# Shaping a minibinder against a bacterial oxidase-like domain

The target is a bacterial protein containing a pyridoxamine 5'-phosphate oxidase N-terminal domain.

Target sequence: MNQDSDHEKIGQEFQALRDSLKTVQLATIDSDGNPQASYAPCVWIENDCYLYLSELARHTQNLIANPAISLLLIESEEKSKNLFSRRRIMLQGEVSTIGRDSNQFVIIMAEFKGRFGDFIDVIEPLQDFHLFQINPQSGRFIRGFAQAYDLVGPGLREFKHIDMQSR

Our starting binder, 80 residues long: MSKYEKIINKLRNDRKLIEDLGLSGAQLRVVIAVLKWYDGKGIPLEDAVDEIIEFVRALMGDSTNEELIEKVRQAIEDAV

Folding the sequences together gives this model.
């Protein structure tokens, strides 16, 4: 058995799922401490996820007040072989804001335009939008039934199979 | 001056219209941004009203309701 080959295959599947989704489902915390579900368009640069969110949206107000965030990237029901075991990525962490005057803002917004088209030209100059970077602290990748992996290591780029007895 | 430029100028300068709409500053900037984008595409305002309203609704998200959207629609239609 070649563990490097298995790790590369799992990593390729992770990236394929991630790249197949143009939006992510979010959980944020409101001012009363309650969870709020929502979604947003996203882009990925290497392993970093970015959101460009309007202050008019409640999830943005939540993230400004409390940066804690959870992300769910999940395959569509139509593509799923088993609805009880849909392939998915779950990330838990915090957001940080990328300032409009930074070179990073320019680079990331170019990625948004490449992915979503000319409509980005409408929203990019709006000062009431915030560019967030997701800083994950933990994550999990489910490839199928009994195929759950913790994301570990630097940048959460490595996969550790979840041993059912240790849970 | 295009019909778009006329309504955009009103949204920037007509204090009574702005007060009657009751939009926040951020909401007003969304409306103006969408109008500018359609003006740049060269689509006649009367042909674009429905699409403009759907984009405004999407960008305002949870901050809007149907009463506000209808006021915005009426203000745009008055410029048609």
């Amino acid at each position: 058995m070649n563990q490097d080959s298995d790790h590369e295959k799992i990593g390729q599947e992770f990236q394929a799922l991630r790249d197949s989704l143009k939006t992510v489902q979010l959980a944020t915390i409101d001012s009363d401490g309650n969870p709020q579900a929502s979604y947003a368009p996203c882009v990925w640069i290497e392993n970093d996820c970015y959101l460009y969110l309007s202050e008019l949206a409640r999830h943005t107000q939540n993230l400004i007040a409390n940066p804690a965030i959870s992300l769910l990237l999940i395959e569509s029901e139509e593509k799923s072989k088993n609805l009880f075991s849909r392939r998915r990525i779950m990330l838990q962490g915090e957001v940080s804001t990328i300032g409009r005057d930074s070179n990073q803002f320019v680079i990331i917004m170019a990625e948004f335009k490449g992915r979503f088209g000319d409509f980005i030209d409408v929203i990019e100059p709006l000062q009431d939008f915030h560019l967030f970077q997701i800083n994950p602290q933990s994550g999990r990748f489910i490839r199928g039934f009994a195929q759950a992996y913790d994301l570990v290591g630097p940048g959460l780029r490595e996969f550790k199979h979840i041993d059912m007895q240790s849970r | 001056m295009s019909k778009y430029e006329k309504i955009i100028n009103k949204l920037r300068n007509d204090r009574k219209l702005i007060e009657d709409l009751g939009l926040s500053g951020a909401q007003l900037r969304v409306v103006i941004a969408v109008l500018k984008w359609y003006d740049g595409k060269g689509i006649p305002l009367e042909d674009a009203v429905d699409e403009i309203i759907e984009f405004v609704r999407a960008l305002m998200g949870d901050s809007t309701n149907e009463e506000l959207i209808e006021k915005v629609r009426q203000a745009i239609e008055d410029a048609v």

The target's site combines a helical stretch (D118, F119, V122, I123) with loop residues (L56, A57, L126, D128). Every structure and binding effect here is computed, not measured. Each variant substitutes binder residues in the reference, the best design so far.

## 1. A33->S and M60->F

Binder A33, in helix 3, packs against target L126; M60, in helix 4, grazes target L56. Do A33->S and M60->F reduce affinity?

Result: No, predicted affinity increases, and this becomes the reference. S33 keeps its packing and hydrogen-bonds to the backbone of target V122, while F60 remains peripheral. The new bond may help, but this variant cannot separate the two substitutions.

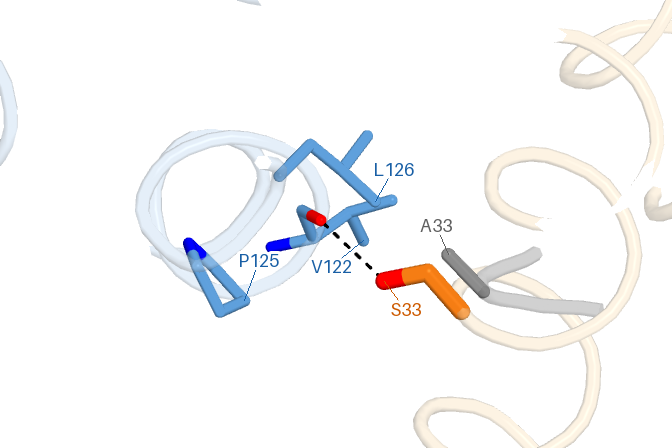
A33->S near target V122, P125 and L126, with the old side chain gray, the new one orange and target residues blue. Dashes in these pictures mark polar contacts in a single prediction; a bond that most other predictions lack is treated as absent in the text.

## 2. S24->A and A26->V

Binder loop residue S24 brushes target L56, and A26, early in helix 3, rests on target L56 and D128. What would you expect from S24->A with A26->V?

Result: Expect much weaker binding, likely. No reliable pose emerges. Branched valine may fit poorly, or the loop may need serine's hydroxyl.

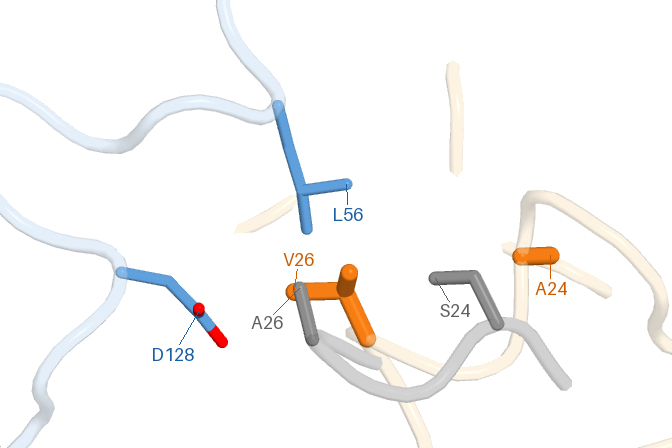
S24->A and A26->V with target L56 and D128.

## 3. V34->D

Binder V34, in helix 3, only skims target V122. True or false: V34->D strengthens binding.

Result: False; predicted binding gets far weaker, with no dependable pose. A charge is probably costly in these greasy surroundings, and aspartate may also destabilize the helix.

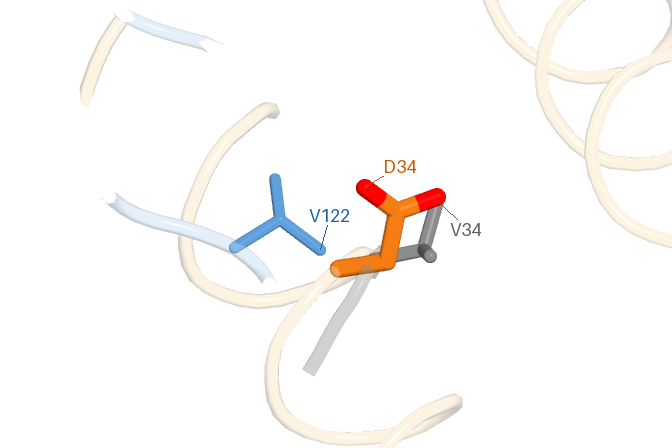
V34->D beside target V122, overlaid on the reference pose.

## 4. A26->K, R29->I and V30->N

In binder helix 3, A26 meets target L56 and D128, R29 salt-bridges D128, and V30 grazes target L56 and L126. Is combining A26->K, R29->I and V30->N likely to strengthen binding?

Result: No, it probably weakens it greatly, and placement becomes uncertain. Isoleucine cannot form the salt bridge, and polar groups now face leucines; any of these could be responsible.

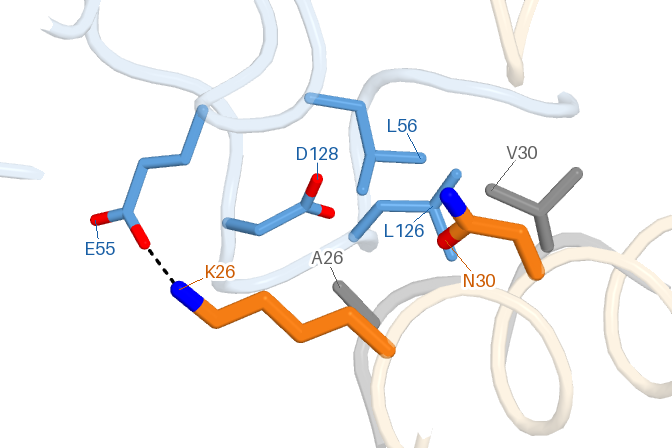
A26->K and V30->N with target E55, L56, L126 and D128.

## 5. K16->L and W37->A

Binder K16, in helix 2, has no lasting target contact; W37, in helix 3, lies against target D118 and V122. Do K16->L and W37->A reduce affinity?

Result: Yes, computed affinity decreases, and the pose is unresolved. Losing tryptophan's broad ring is the likelier cause, though it is not tested alone.

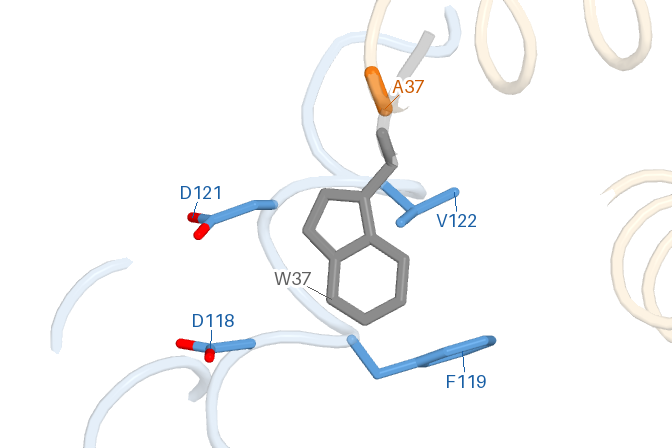
W37->A facing target D118, F119, D121 and V122.

## 6. F55->R

Binder F55, in helix 4, packs against target F119. What would you expect from F55->R?

Result: Expect stronger binding, probably; this is the new reference. R55 still rests on F119. Binder W37 gains packing on F119 and a hydrogen bond to target D118's backbone, while binder D62 reaches target A57. Arginine's long chain and flat, charged tip can suit an aromatic ring, and may let its neighbours settle better.

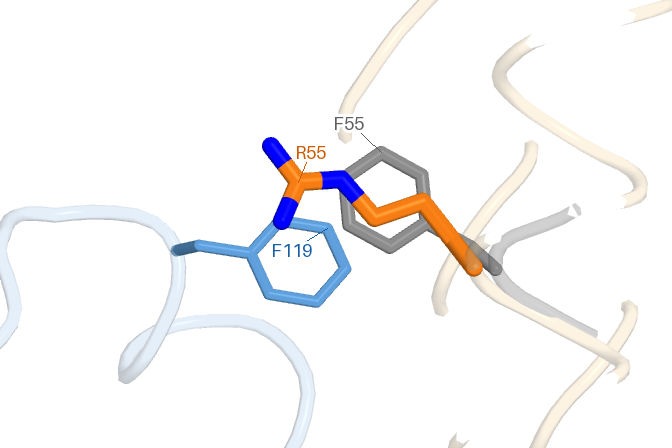
F55->R next to target F119.

## 7. S24->T, Y38->R and L59->I

Binder S24 brushes target L56, Y38 in helix 3 makes no steady contact, and L59 in helix 4 packs against target F119 and I123. True or false: S24->T, Y38->R and L59->I together strengthen binding.

Result: False; modelled binding is far weaker, without a trustworthy pose. Isoleucine branches closer to the backbone than leucine and may fit badly, but the other substitutions could also matter.

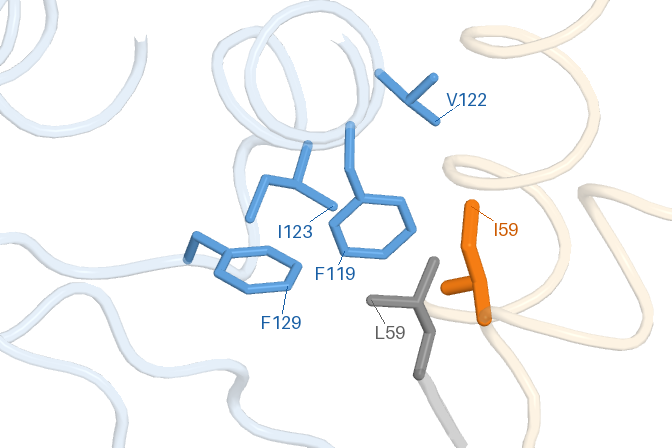
L59->I among target F119, V122, I123 and F129.

## 8. R55->V and L59->M

Binder R55 and L59 both touch target F119, and L59 also meets target I123. Is R55->V with L59->M likely to strengthen binding?

Result: No, it probably weakens it sharply. V55 still touches F119, and M59 adds target V122 and F129. Yet binder W37 loses its backbone hydrogen bond and binder D62 leaves target A57. Both contacts arrived with R55, suggesting that extra packing cannot replace the arrangement arginine supports.

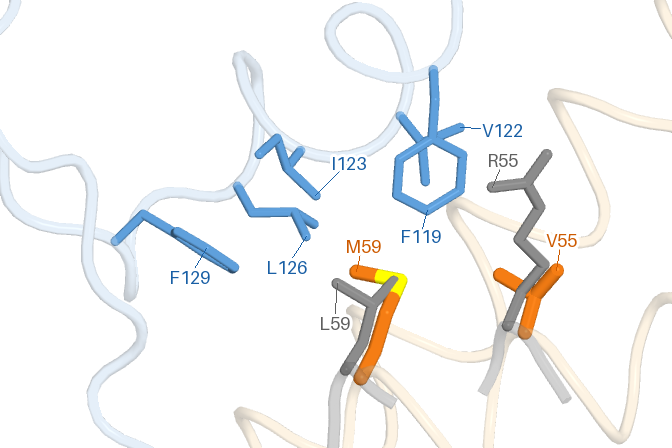
R55->V and L59->M with target F119, V122, I123, L126 and F129.

## 9. R29->Q

Binder R29 forms a salt bridge with target D128. Does R29->Q reduce affinity?

Result: Yes, predicted affinity falls steeply. Q29 merely grazes target L126, and binder W37 loses its hydrogen bond to target D118. Shorter and neutral, glutamine apparently cannot replace this charged anchor.

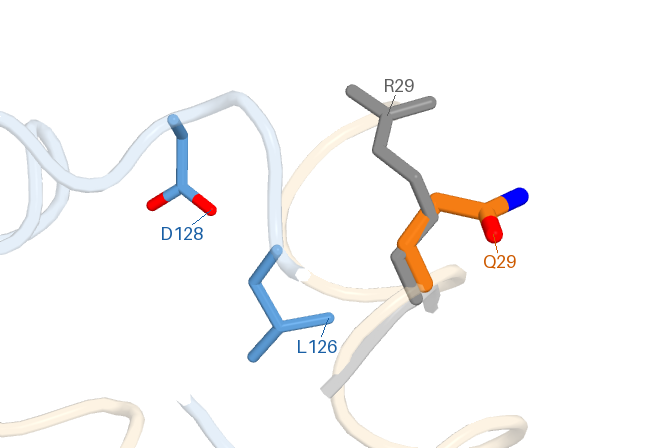
R29->Q near target L126 and D128.

## 10. S63->I

Binder S63, in a loop, lies against target L56. What would you expect from S63->I?

Result: Expect roughly unchanged binding; the reference stays. I63 has no steady contact, and binder D62 loses both its packing on target A57 and a hydrogen bond to target R58's backbone. The contacts do not explain why this costs so little.

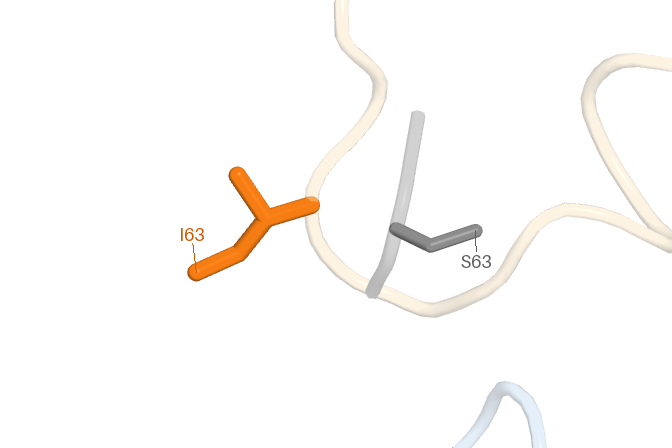
S63->I, with the old binder overlaid on the new pose and no target residue close enough to draw.

## 11. S33->A

Binder S33 hydrogen-bonds to target V122's backbone and packs against target L126. True or false: S33->A strengthens binding.

Result: False; predicted binding gets weaker. Alanine keeps the packing but loses the bond. This reversal isolates the hydroxyl, suggesting it contributed to variant 1's gain.

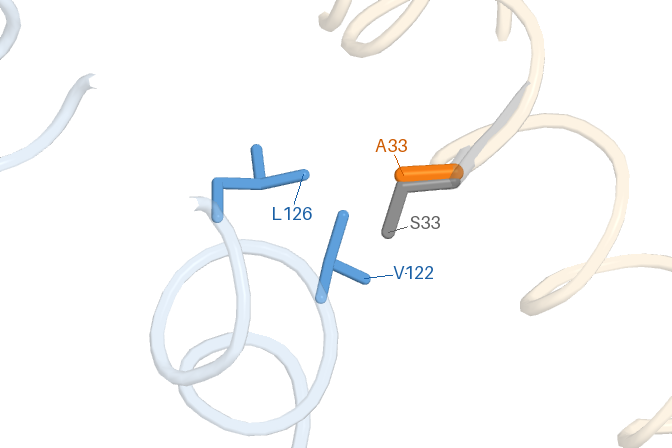
S33->A beside target V122 and L126.

## 12. R29->K

Return to binder R29, the partner of target D128. Is R29->K likely to strengthen binding?

Result: No, it probably weakens it. K29 loses the salt bridge and only brushes target L126. Retaining the charge may explain why lysine costs less than glutamine, but the bridge seems to need arginine's reach and forked tip.

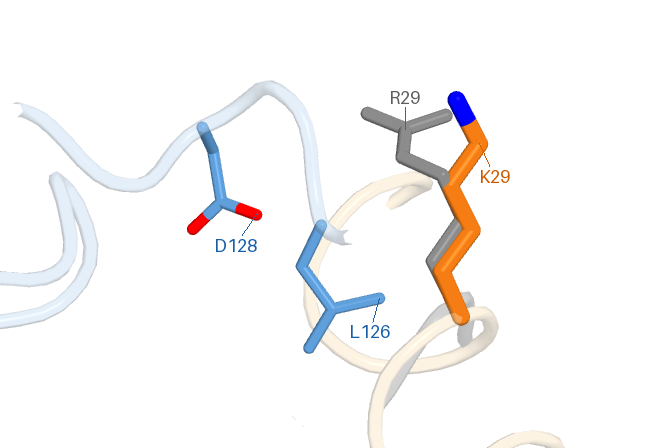
R29->K near target L126 and D128.

## 13. R29->K, K41->R and S63->K

Binder R29 and K41, both in helix 3, salt-bridge target D128 and D118 respectively; binder S63 touches target L56. Do R29->K, K41->R and S63->K reduce affinity?

Result: Yes, computed affinity drops greatly, and no convincing pose remains. R29->K alone costs less, so the other substitutions probably add to the damage.

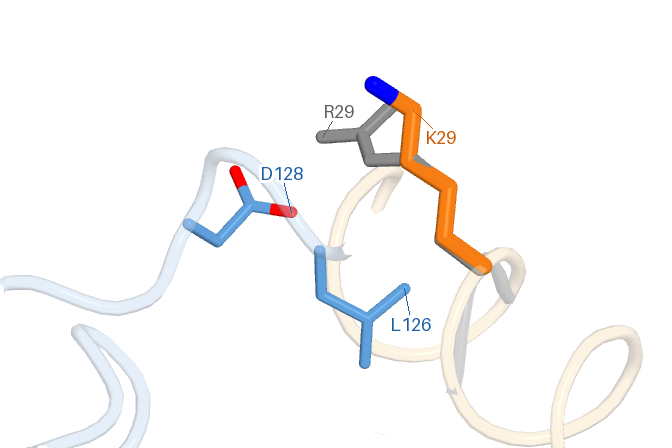
R29->K with target L126 and D128, overlaid on the reference pose.

## 14. S33->I and S63->V

Binder S33 contacts target V122 and L126, and binder S63 contacts target L56. What would you expect from S33->I with S63->V?

Result: Expect much weaker binding, likely, with no settled pose. Since position 63 tolerates the similar isoleucine, suspicion falls on I33, which adds bulk and removes the hydroxyl.

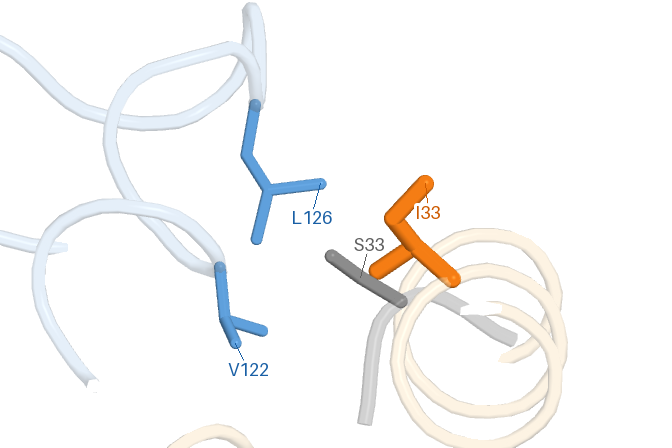
S33->I against target V122 and L126.

## 15. A26->P, K41->R and G61->E

Binder A26 rests on target L56 and D128, K41 pairs with target D118, and loop residue G61 has no steady contact. True or false: A26->P, K41->R and G61->E together strengthen binding.

Result: True, predicted binding improves greatly, giving a new reference. P26 keeps alanine's contacts, while R41 gives up the salt bridge. E61 packs against target L56 and A57, and binder D62 gains a backbone-to-backbone hydrogen bond with L56. Proline may steady the start of helix 3 while the loop fits more closely, but neither effect is isolated.

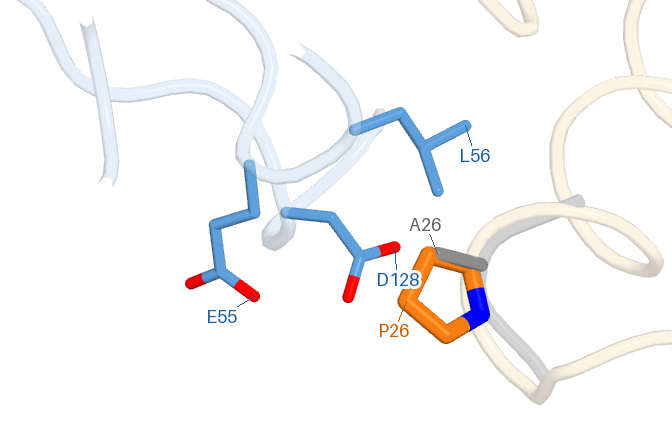
A26->P with target E55, L56 and D128.

## 16. S33->F and E61->N

Binder S33 hydrogen-bonds to target V122 and packs against it and L126; binder E61 lies on target L56 and A57. Is S33->F with E61->N likely to strengthen binding?

Result: No, it probably weakens it severely, leaving no credible pose. Phenylalanine may overcrowd serine's space, and the shorter asparagine may lose the loop's packing.

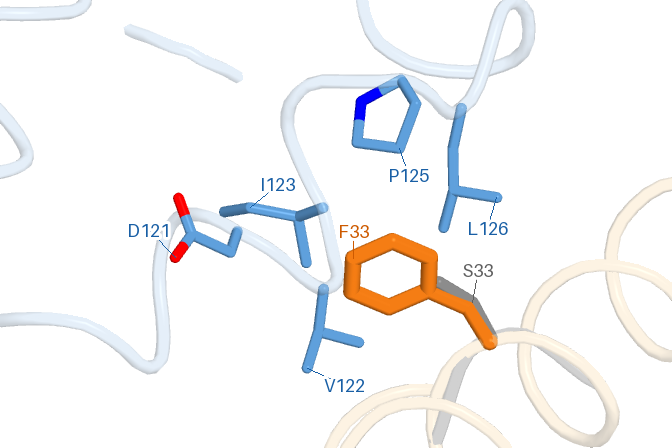
S33->F among target D121, V122, I123, P125 and L126, overlaid on the reference pose.

## What the target wants from a binder

The overall best is variant 15, with a confidently modelled interface and far stronger predicted binding than the start. It carries A26->P, A33->S, K41->R, F55->R, M60->F and G61->E.

Final sequence: MSKYEKIINKLRNDRKLIEDLGLSGPQLRVVISVLKWYDGRGIPLEDAVDEIIERVRALFEDSTNEELIEKVRQAIEDAV

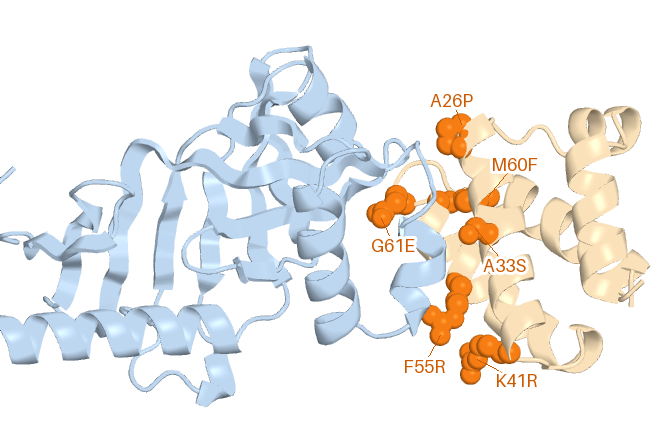
The whole final complex, with the target pale blue, the binder pale orange and side chains differing from the start as orange spheres.

Single substitutions give the clearest guidance. The predictions favor arginine at binder position 29 to pair with target D128, a small serine at 33 to bond with target V122's backbone, and arginine at 55 against target F119. They disfavor aspartate at binder position 34, despite its slight contact.

Combined substitutions give more tentative guidance. The predictions favor a broad tryptophan at binder position 37 over target D118, F119 and V122, and leucine at 59 against target F119 and I123. Around target L56 and A57, the best design uses binder P26, Q27 and the E61–S63 loop, with D62 hydrogen-bonding to the target backbone.

Avoid replacing binder R29, even with lysine, and be wary of bulk at 33 or side chains that branch near the backbone at 26, 55 and 59. In these predictions, a well-placed salt bridge and backbone hydrogen bonds appear to matter more than simply adding greasy contact.